The target is a gene transfer agent family protein from Pseudomonadota.

Target sequence: MSLCAIDLEWGDGTYTFALPIAQLEELQRICDAGPMVIAERLRHGIWKIEDVHATMRLGLIGGGMAPVDAMRLVKTYVHDRPWGESALPALAVISAALFGKPDEPVGKSPADGEESVPPAQTESSTSETSTASAA

Starting nanobody, numbered sequentially along the chain: QVQLQESGGGVVGPGGSLRLACAFSGRGASSLSVAWFRQTPGEERDFVAAIRPSDGRTSYGDFVEGRFTITRDNAKNTVNLQMNFLKPEDTADYYCAAGLYASSPGFVGYWGQGTQVTVSS

The two are predicted to dock like this:
Amino acid sequence: MSLCAIDLEWGDGTYTFALPIAQLEELQRICDAGPMVIAERLRHGIWKIEDVHATMRLGLIGGGMAPVDAMRLVKTYVHDRPWGESALPALAVISAALFGKPDEPVGKSPADGEESVPPAQTESSTSETSTASAA
Amino acid sequence: QVQLQESGGGVVGPGGSLRLACAFSGRGASSLSVAWFRQTPGEERDFVAAIRPSDGRTSYGDFVEGRFTITRDNAKNTVNLQMNFLKPEDTADYYCAAGLYASSPGFVGYWGQGTQVTVSS
């Protein structure tokens, strides 16, 4: 497990993303920009489509996914959905490569595809009971 | 797309209290982690507190020492930072931040403009 790998709730589940040197070099070539520039474009909402879909695809491959499977997921959860939903996940993937995995899991990916229903506030030792008080 | 606006800063004496608010709006804002950072001139931004949207779980920087409380009001689309027992070293610009991992600045997708807190003796 790489210090720069990150697990994200994205699409239909939780996936491991990483950008080892091979994937970073390819990303830089595809986006015609260094990873810091790509990250800044993602952060400021001035990204190119490659900044989003190539980051997610190469991140999945660098995390160990077969290329054909990575492409299938990206088609489903990036190409076939509003592209902005993957901008923050893409930023997280690049940022993990540039700055390392963050220590605490605060927040969830907007690209989870659905709003979480808040659980009833019972006790923290119970698995989530997703059907509680929200509509 | 997501917009953050801080308020509630001001001048207070040592031991005093202030309540900062971060109003958030825009598509997907309610799903993001929200955090507070602070910065003094010439320094990097320090993590103060964060709150996770799914279950309200919170985390705090070590220097907080139980003096600050972060809360989220989904009806008002705000995240609040109650600051008690303020010390002169708490003087800083306080920034609201939002992202998937808001406790790390590199993962922050959105920053507010900041609100000044001054604790003077």
């Amino acid at each position: 497990m790489s210090l720069c790998a990150i697990d994200l709730e994205w699409g239909d589940g939780t996936y491991t993303f990483a950008l080892p040197i091979a994937q970073l070099e390819e990303l830089q070539r595809i986006c015609d920009a260094g990873p810091m520039v790509i990250a800044e474009r993602l952060r400021h909402g001035i990204w190119k489509i490659e900044d989003v879909h190539a980051t997610m695809r190469l991140g999945l491959i660098g995390g160990g996914m077969a290329p054909v499977d990575a492409m299938r997921l990206v088609k489903t959860y990036v190409h076939d959905r509003p592209w902005g939903e993957s901008a923050l996940p893409a930023l997280a993937v690049i940022s993990a490569a540039l700055f390392g995995k963050p220590d605490e899991p605060v927040g969830k990916s907007p690209a989870d595809g659905e709003e979480s229903v808040p659980p009833a506030q019972t006790e923290s030792s119970t698995s989530e009971t997703s059907t509680a008080s929200a509509a | 797309q997501v917009q953050l606006q801080e308020s509630g800063g001001g001048v207070v004496g040592p031991g005093g209290s202030l309540r900062l608010a971060c109003a958030f709006s825009g598509r997907g804002a309610s799903s993001l982690s929200v955090a507070w950072f602070r910065q003094t001139p010439g320094e990097e931004r320090d993590f103060v507190a964060a709150i996770r949207p799914s279950d309200g779980r919170t985390s705090y920087g070590d220097f907080v020492e139980g003096r600050f409380t972060i809360t989220r009001d989904n009806a008002k689309n705000t995240v609040n930072l109650q600051m008690n027992f303020l010390k002169p070293e708490d003087t800083a610009d306080y920034y609201c931040a939002a992202g998937l991992y808001a406790s790390s600045p590199g993962f922050v997708g959105y920053w507010g403009q900041g609100t000044q807190v001054t604790v003077s003796s």

Every structure and outcome here reflects how a prediction model sees the interface, and none has been measured at the bench.

The first variant is Y101G+G106R+G109N, all in CDR3, and computed binding goes down sharply. In the starting design, our parent, Y101 rests against target I6, P102 and E104 and hydrogen bonds to the D7 backbone. The binder's G106 backbone bonds to target R43 and S95, while its G109 grazes R43, L88 and L91. The variant cannot be placed reliably, so there are no new contacts to read and no single change to blame.

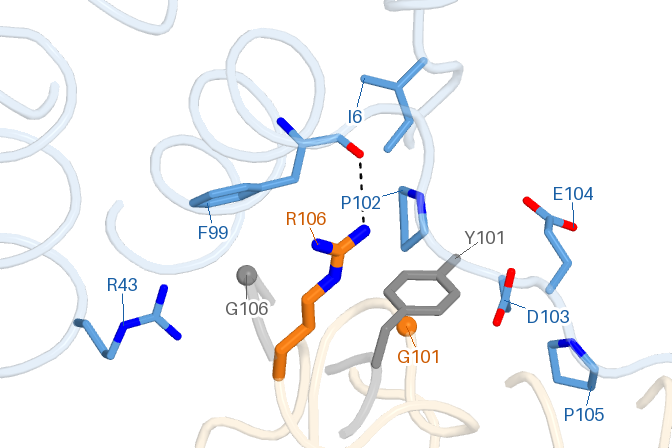
Y101G and G106R near target I6, R43, F99 and P102, with old side chains in gray, new ones in orange and target residues in blue. These views use one predicted model apiece and draw its polar contacts as dashes; some don't hold up in repeat predictions, and the text doesn't count them.

With S59I in CDR2, computed binding stays about level. The serine only brushes target E104 and V106, whereas isoleucine leans on P105. The pose also shifts and binder Y101 loses target E104, so gain and loss may cancel. The parent stays.

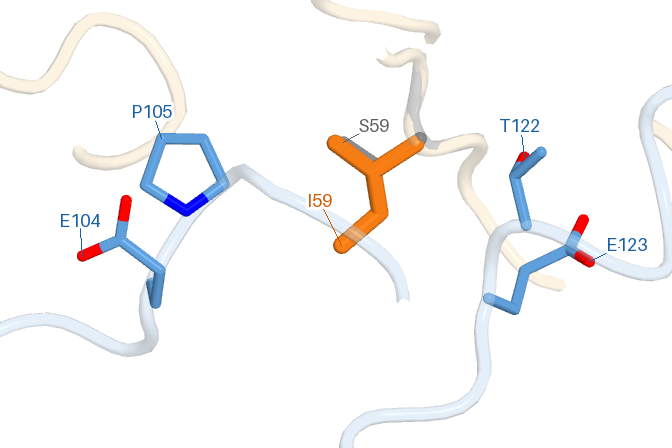
S59I near target E104 and P105, with the old binder overlaid on the new pose.

S54Y+L100S+F107M makes the modelled interface deteriorate badly. In the parent, S54 touches target K108, L100 covers L88, P89 and P110, and F107 sits among I6, A92, S95, A96 and P102. No dependable pose remains. Disturbing two hydrophobic CDR3 contacts is a plausible cause, although the CDR2 tyrosine could contribute.

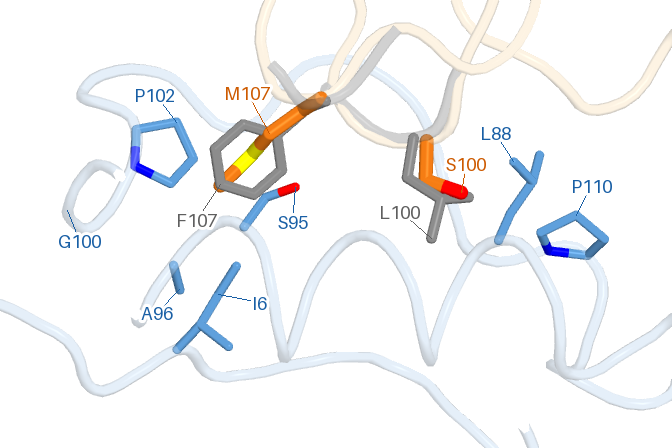
F107M and L100S overlaid on the earlier pose, near target I6, L88, A96 and P102.

Next comes Y101F, and the modelled interface improves. Removing the hydroxyl gives up the hydrogen bond to target D7. In the shifted pose, the ring keeps target I6 and P102, leaves E104 and picks up L8 and A92. A plain aromatic ring probably suits these nonpolar neighbours better. This variant becomes the parent.

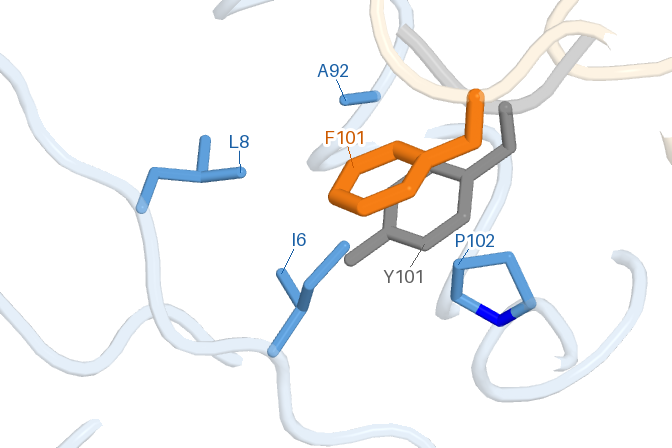
Y101F among target I6, L8, A92 and P102, with the old binder overlaid on the new pose.

On that parent, D55L+T58H+F107L sends computed binding far down. Beforehand, binder D55 lies against target P110, T58 skims P105 through G107, and F107 covers A92, S95, A96 and P102. Leucine may be a poor substitute for that broad, flat ring, but with two accompanying changes and no trustworthy pose, this is only a guess.

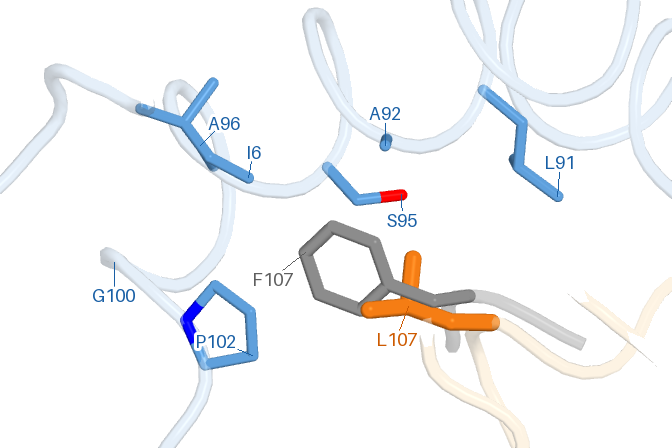
F107L beside target A92, S95, A96 and P102.

With R57S+L100Y+G109F, the modelled interface deteriorates severely. The parent's R57 hardly reaches target P105 and K108, while L100 sits on L88 and P89, and G109 lies close to that same L88. The variant has no reliable placement. Two added rings could crowd this stretch of target helix, though their effects cannot be separated.

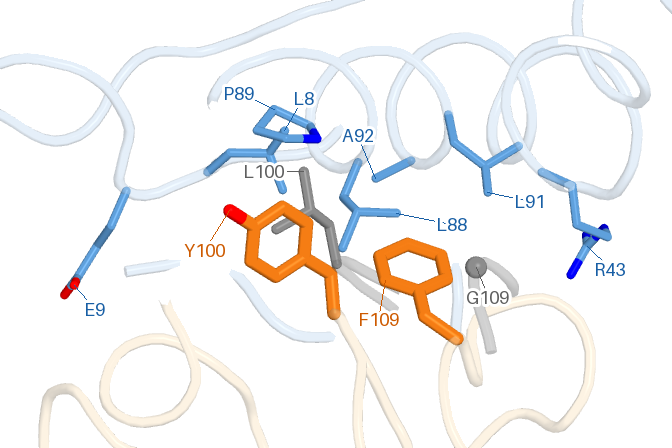
L100Y and G109F around target R43, L88, P89 and L91.

D55E leaves computed binding essentially unchanged. Aspartate touches target P110, and the longer glutamate finds no lasting partner. As the pose moves, binder S59 leaves target V106, and the binder's V108 backbone loses its hydrogen bond to target R43. These contacts appear to be dispensable. The change is not kept.

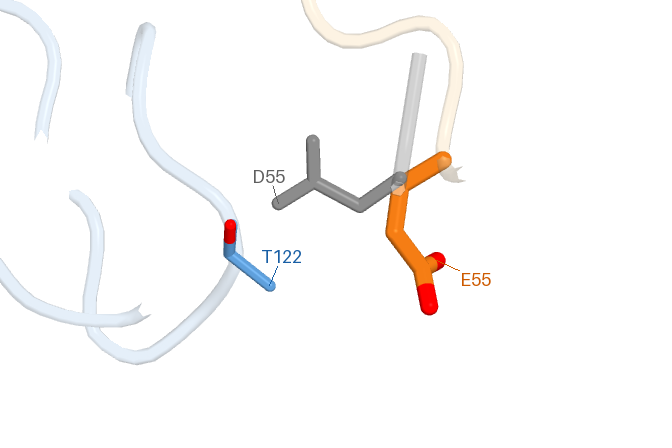
D55E with target T122, the old binder overlaid on the new pose.

For F101I+G106R+G109F, computed binding goes down steeply. The variant removes the ring lying against target I6, L8, A92 and P102, and puts large side chains on two binder glycines near target R43. Lost packing, crowding and repulsion between arginines are all candidates, and there is no credible pose to distinguish them.

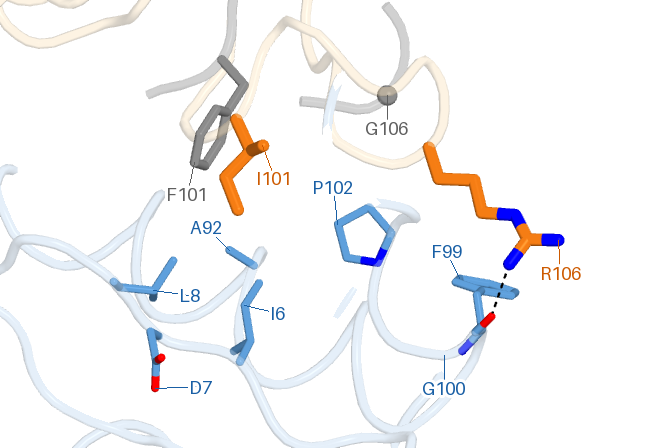
F101I and G106R near target I6, L8, F99 and P102.

L100W alone makes the modelled interface deteriorate drastically. Leucine fits against target L88 and P89, but with tryptophan the binder has no convincing position. The indole is probably too bulky or the wrong shape, so being hydrophobic is evidently not enough here. The earlier serine and tyrosine variants are consistent with a preference for leucine, though both carry other changes.

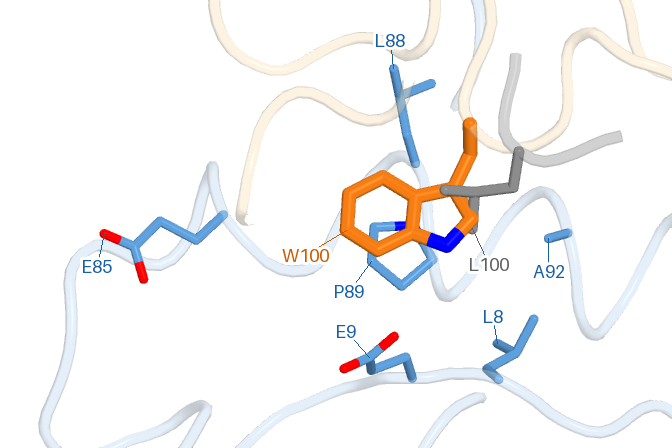
L100W beside target L8, L88, P89 and A92.

With F101G, computed binding goes down. Of the ring's contacts with target I6, L8, A92 and P102, only a faint touch on P102 survives. The binder shifts and its L100 gains target A92, while its S59 and V108 lose their partners. The extra leucine contact apparently cannot replace the ring.

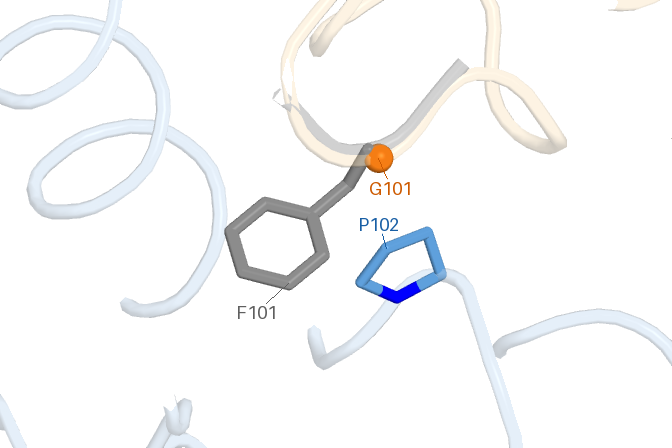
F101G next to target P102, with the old binder overlaid on the new pose.

The CDR3 change S103D also takes computed binding down. Serine just reaches the target's D103, and the new aspartate makes only glancing contact with target P102, D103 and E104. Binder S59 also slips off target V106. A likely explanation is that the added negative charge faces two acidic target residues.

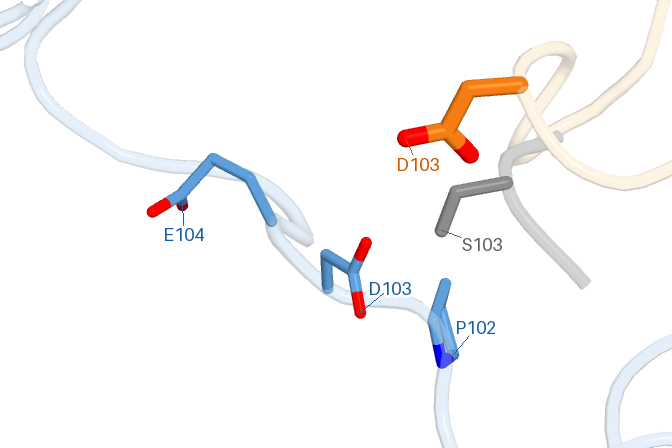
Binder change S103D beside target P102, D103 and E104.

Under G109S, the modelled interface deteriorates greatly. Glycine scarcely touches target R43, L88 and L91, yet adding even this small side chain leaves no reliable pose. The contacts alone do not explain so large an effect. CDR3 may need glycine's backbone freedom, or the close approach it allows.

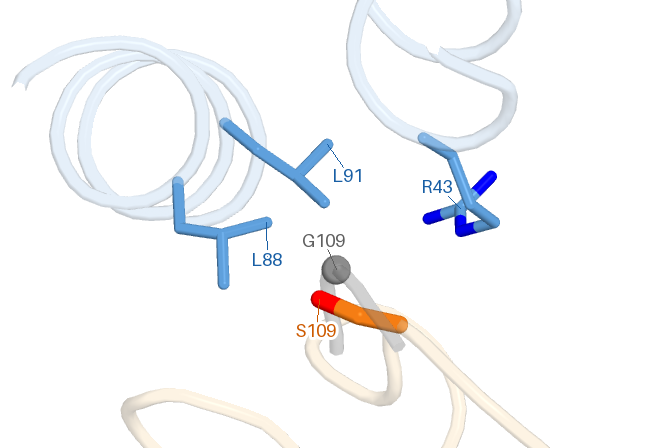
G109S near target R43, L88 and L91.

With G106Y, computed binding goes up. The backbone hydrogen bonds to target R43 and S95 persist, and the new ring settles against target F99. That aromatic contact seems to outweigh the loss of binder S59's contact with target V106 and binder V108's bond to R43. This glycine evidently has room for a side chain, so bulk alone is unlikely to explain the G106R variants. The parent now carries Y101F+G106Y.

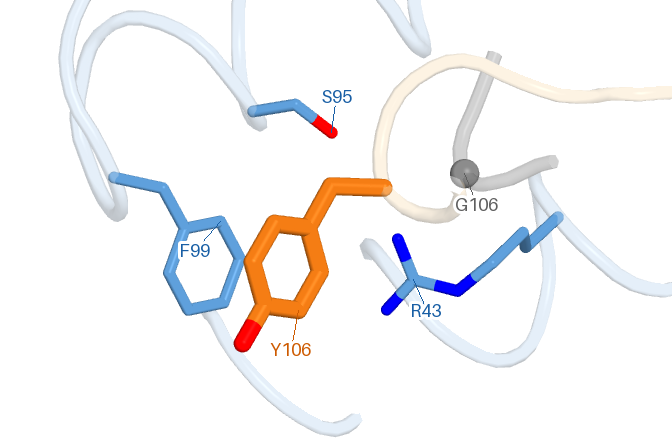
G106Y with target R43, S95 and F99.

G109V brings computed binding down from this parent. Valine makes real contact with target L88, which glycine only skirts, but the binder adopts a different pose. An added contact can apparently cost more than it gains if the rest of the interface has to move.

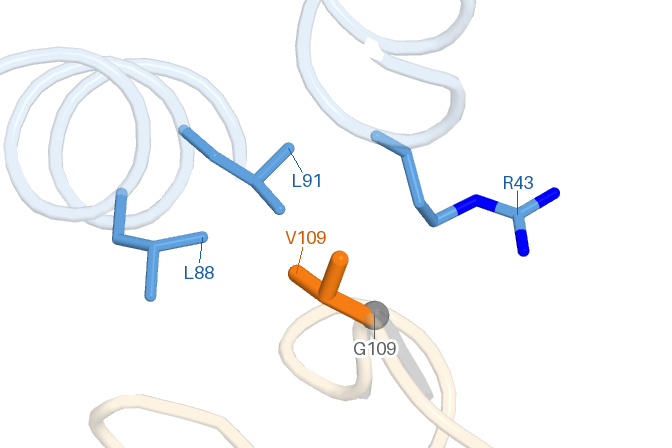
G109V near target R43, L88 and L91, with the old binder overlaid on the new pose.

The CDR2 combination D55E+R57A+S59I improves the modelled interface. In the parent, D55 and S59 have no stable partners and R57 lies on target V106. Afterwards, E55 and A57 only graze the target loop around P105, while I59 presses against E104 and P105. In the adjusted pose, binder S33 hydrogen bonds to target E104, and binder R52 contacts E104 and bonds to the P105 backbone.

D55E and S59I each make little difference on earlier parents. Trimming R57 may let the target loop settle closer, but R57A is never tested alone, so the credit belongs to the set. All three are carried forward.

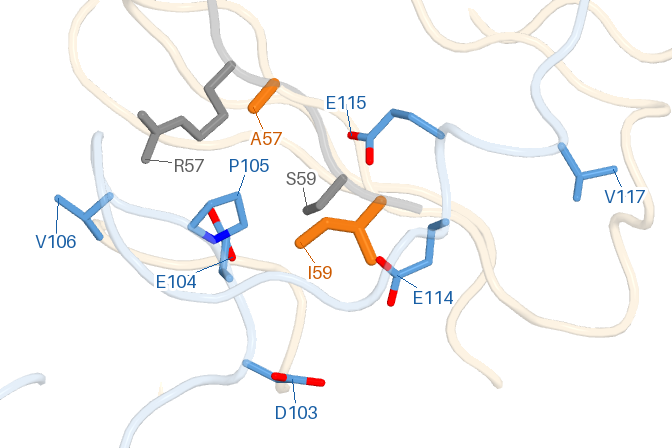
S59I and R57A beside target E104, P105 and V106.

F107N drives computed binding a long way down. Phenylalanine lies across target A92, S95, A96 and P102, whereas asparagine only skims L91, A92, S95 and P102. Binder R52 also loses its packing against target E104, and binder Y110 leaves L88. A small polar amide presumably cannot cover this largely nonpolar patch, and the parent is retained.

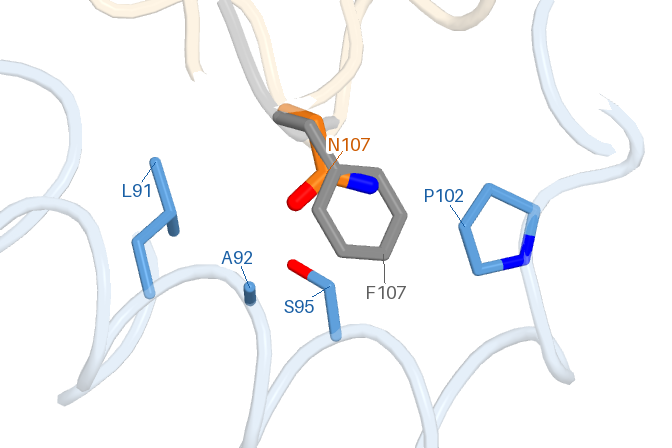
F107N near target L91, A92, S95 and P102, with the old binder overlaid on the new pose.

The best design overall is D55E+R57A+S59I+Y101F+G106Y. Its computed binding is far above that of the starting nanobody, and its interface is predicted with confidence.

Final sequence: QVQLQESGGGVVGPGGSLRLACAFSGRGASSLSVAWFRQTPGEERDFVAAIRPSEGATIYGDFVEGRFTITRDNAKNTVNLQMNFLKPEDTADYYCAAGLFASSPYFVGYWGQGTQVTVSS

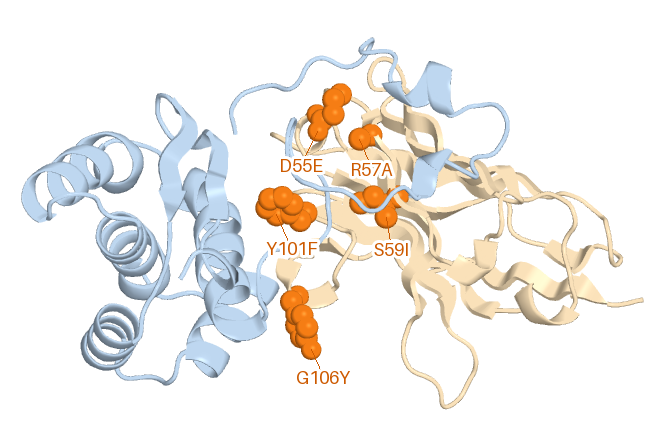
The whole final complex, with the target in pale blue, the binder in pale orange and side chains that differ from the start as orange spheres.

Against this target, the predictions favor a CDR3 that covers the nonpolar surface with well-fitted hydrophobic side chains. That means phenylalanine at 101 for target I6, L8, A92 and P102, phenylalanine at 107 for the helix around A92 to A96, and leucine at 100 for L88 and P89. Tyrosine at 106 adds target F99 while keeping the backbone bonds to R43 and S95. Binder L32 and Y110 also contact target L88, and binder R27 forms a salt bridge with E85, although no variant tests these three.

Along the target's acidic loop, the favored design surrounds E104 with polar partners: a salt bridge from binder R52 and hydrogen bonds from binder S33, S103 and the A102 backbone. Binder I59, introduced together with E55 and A57, adds packing on target E104 and P105.

The predictions argue against a negative charge at binder 103, tryptophan at 100, and losing the ring at 101 or 107. They also favor keeping glycine at 109, where every variant with a replacement has lower computed binding.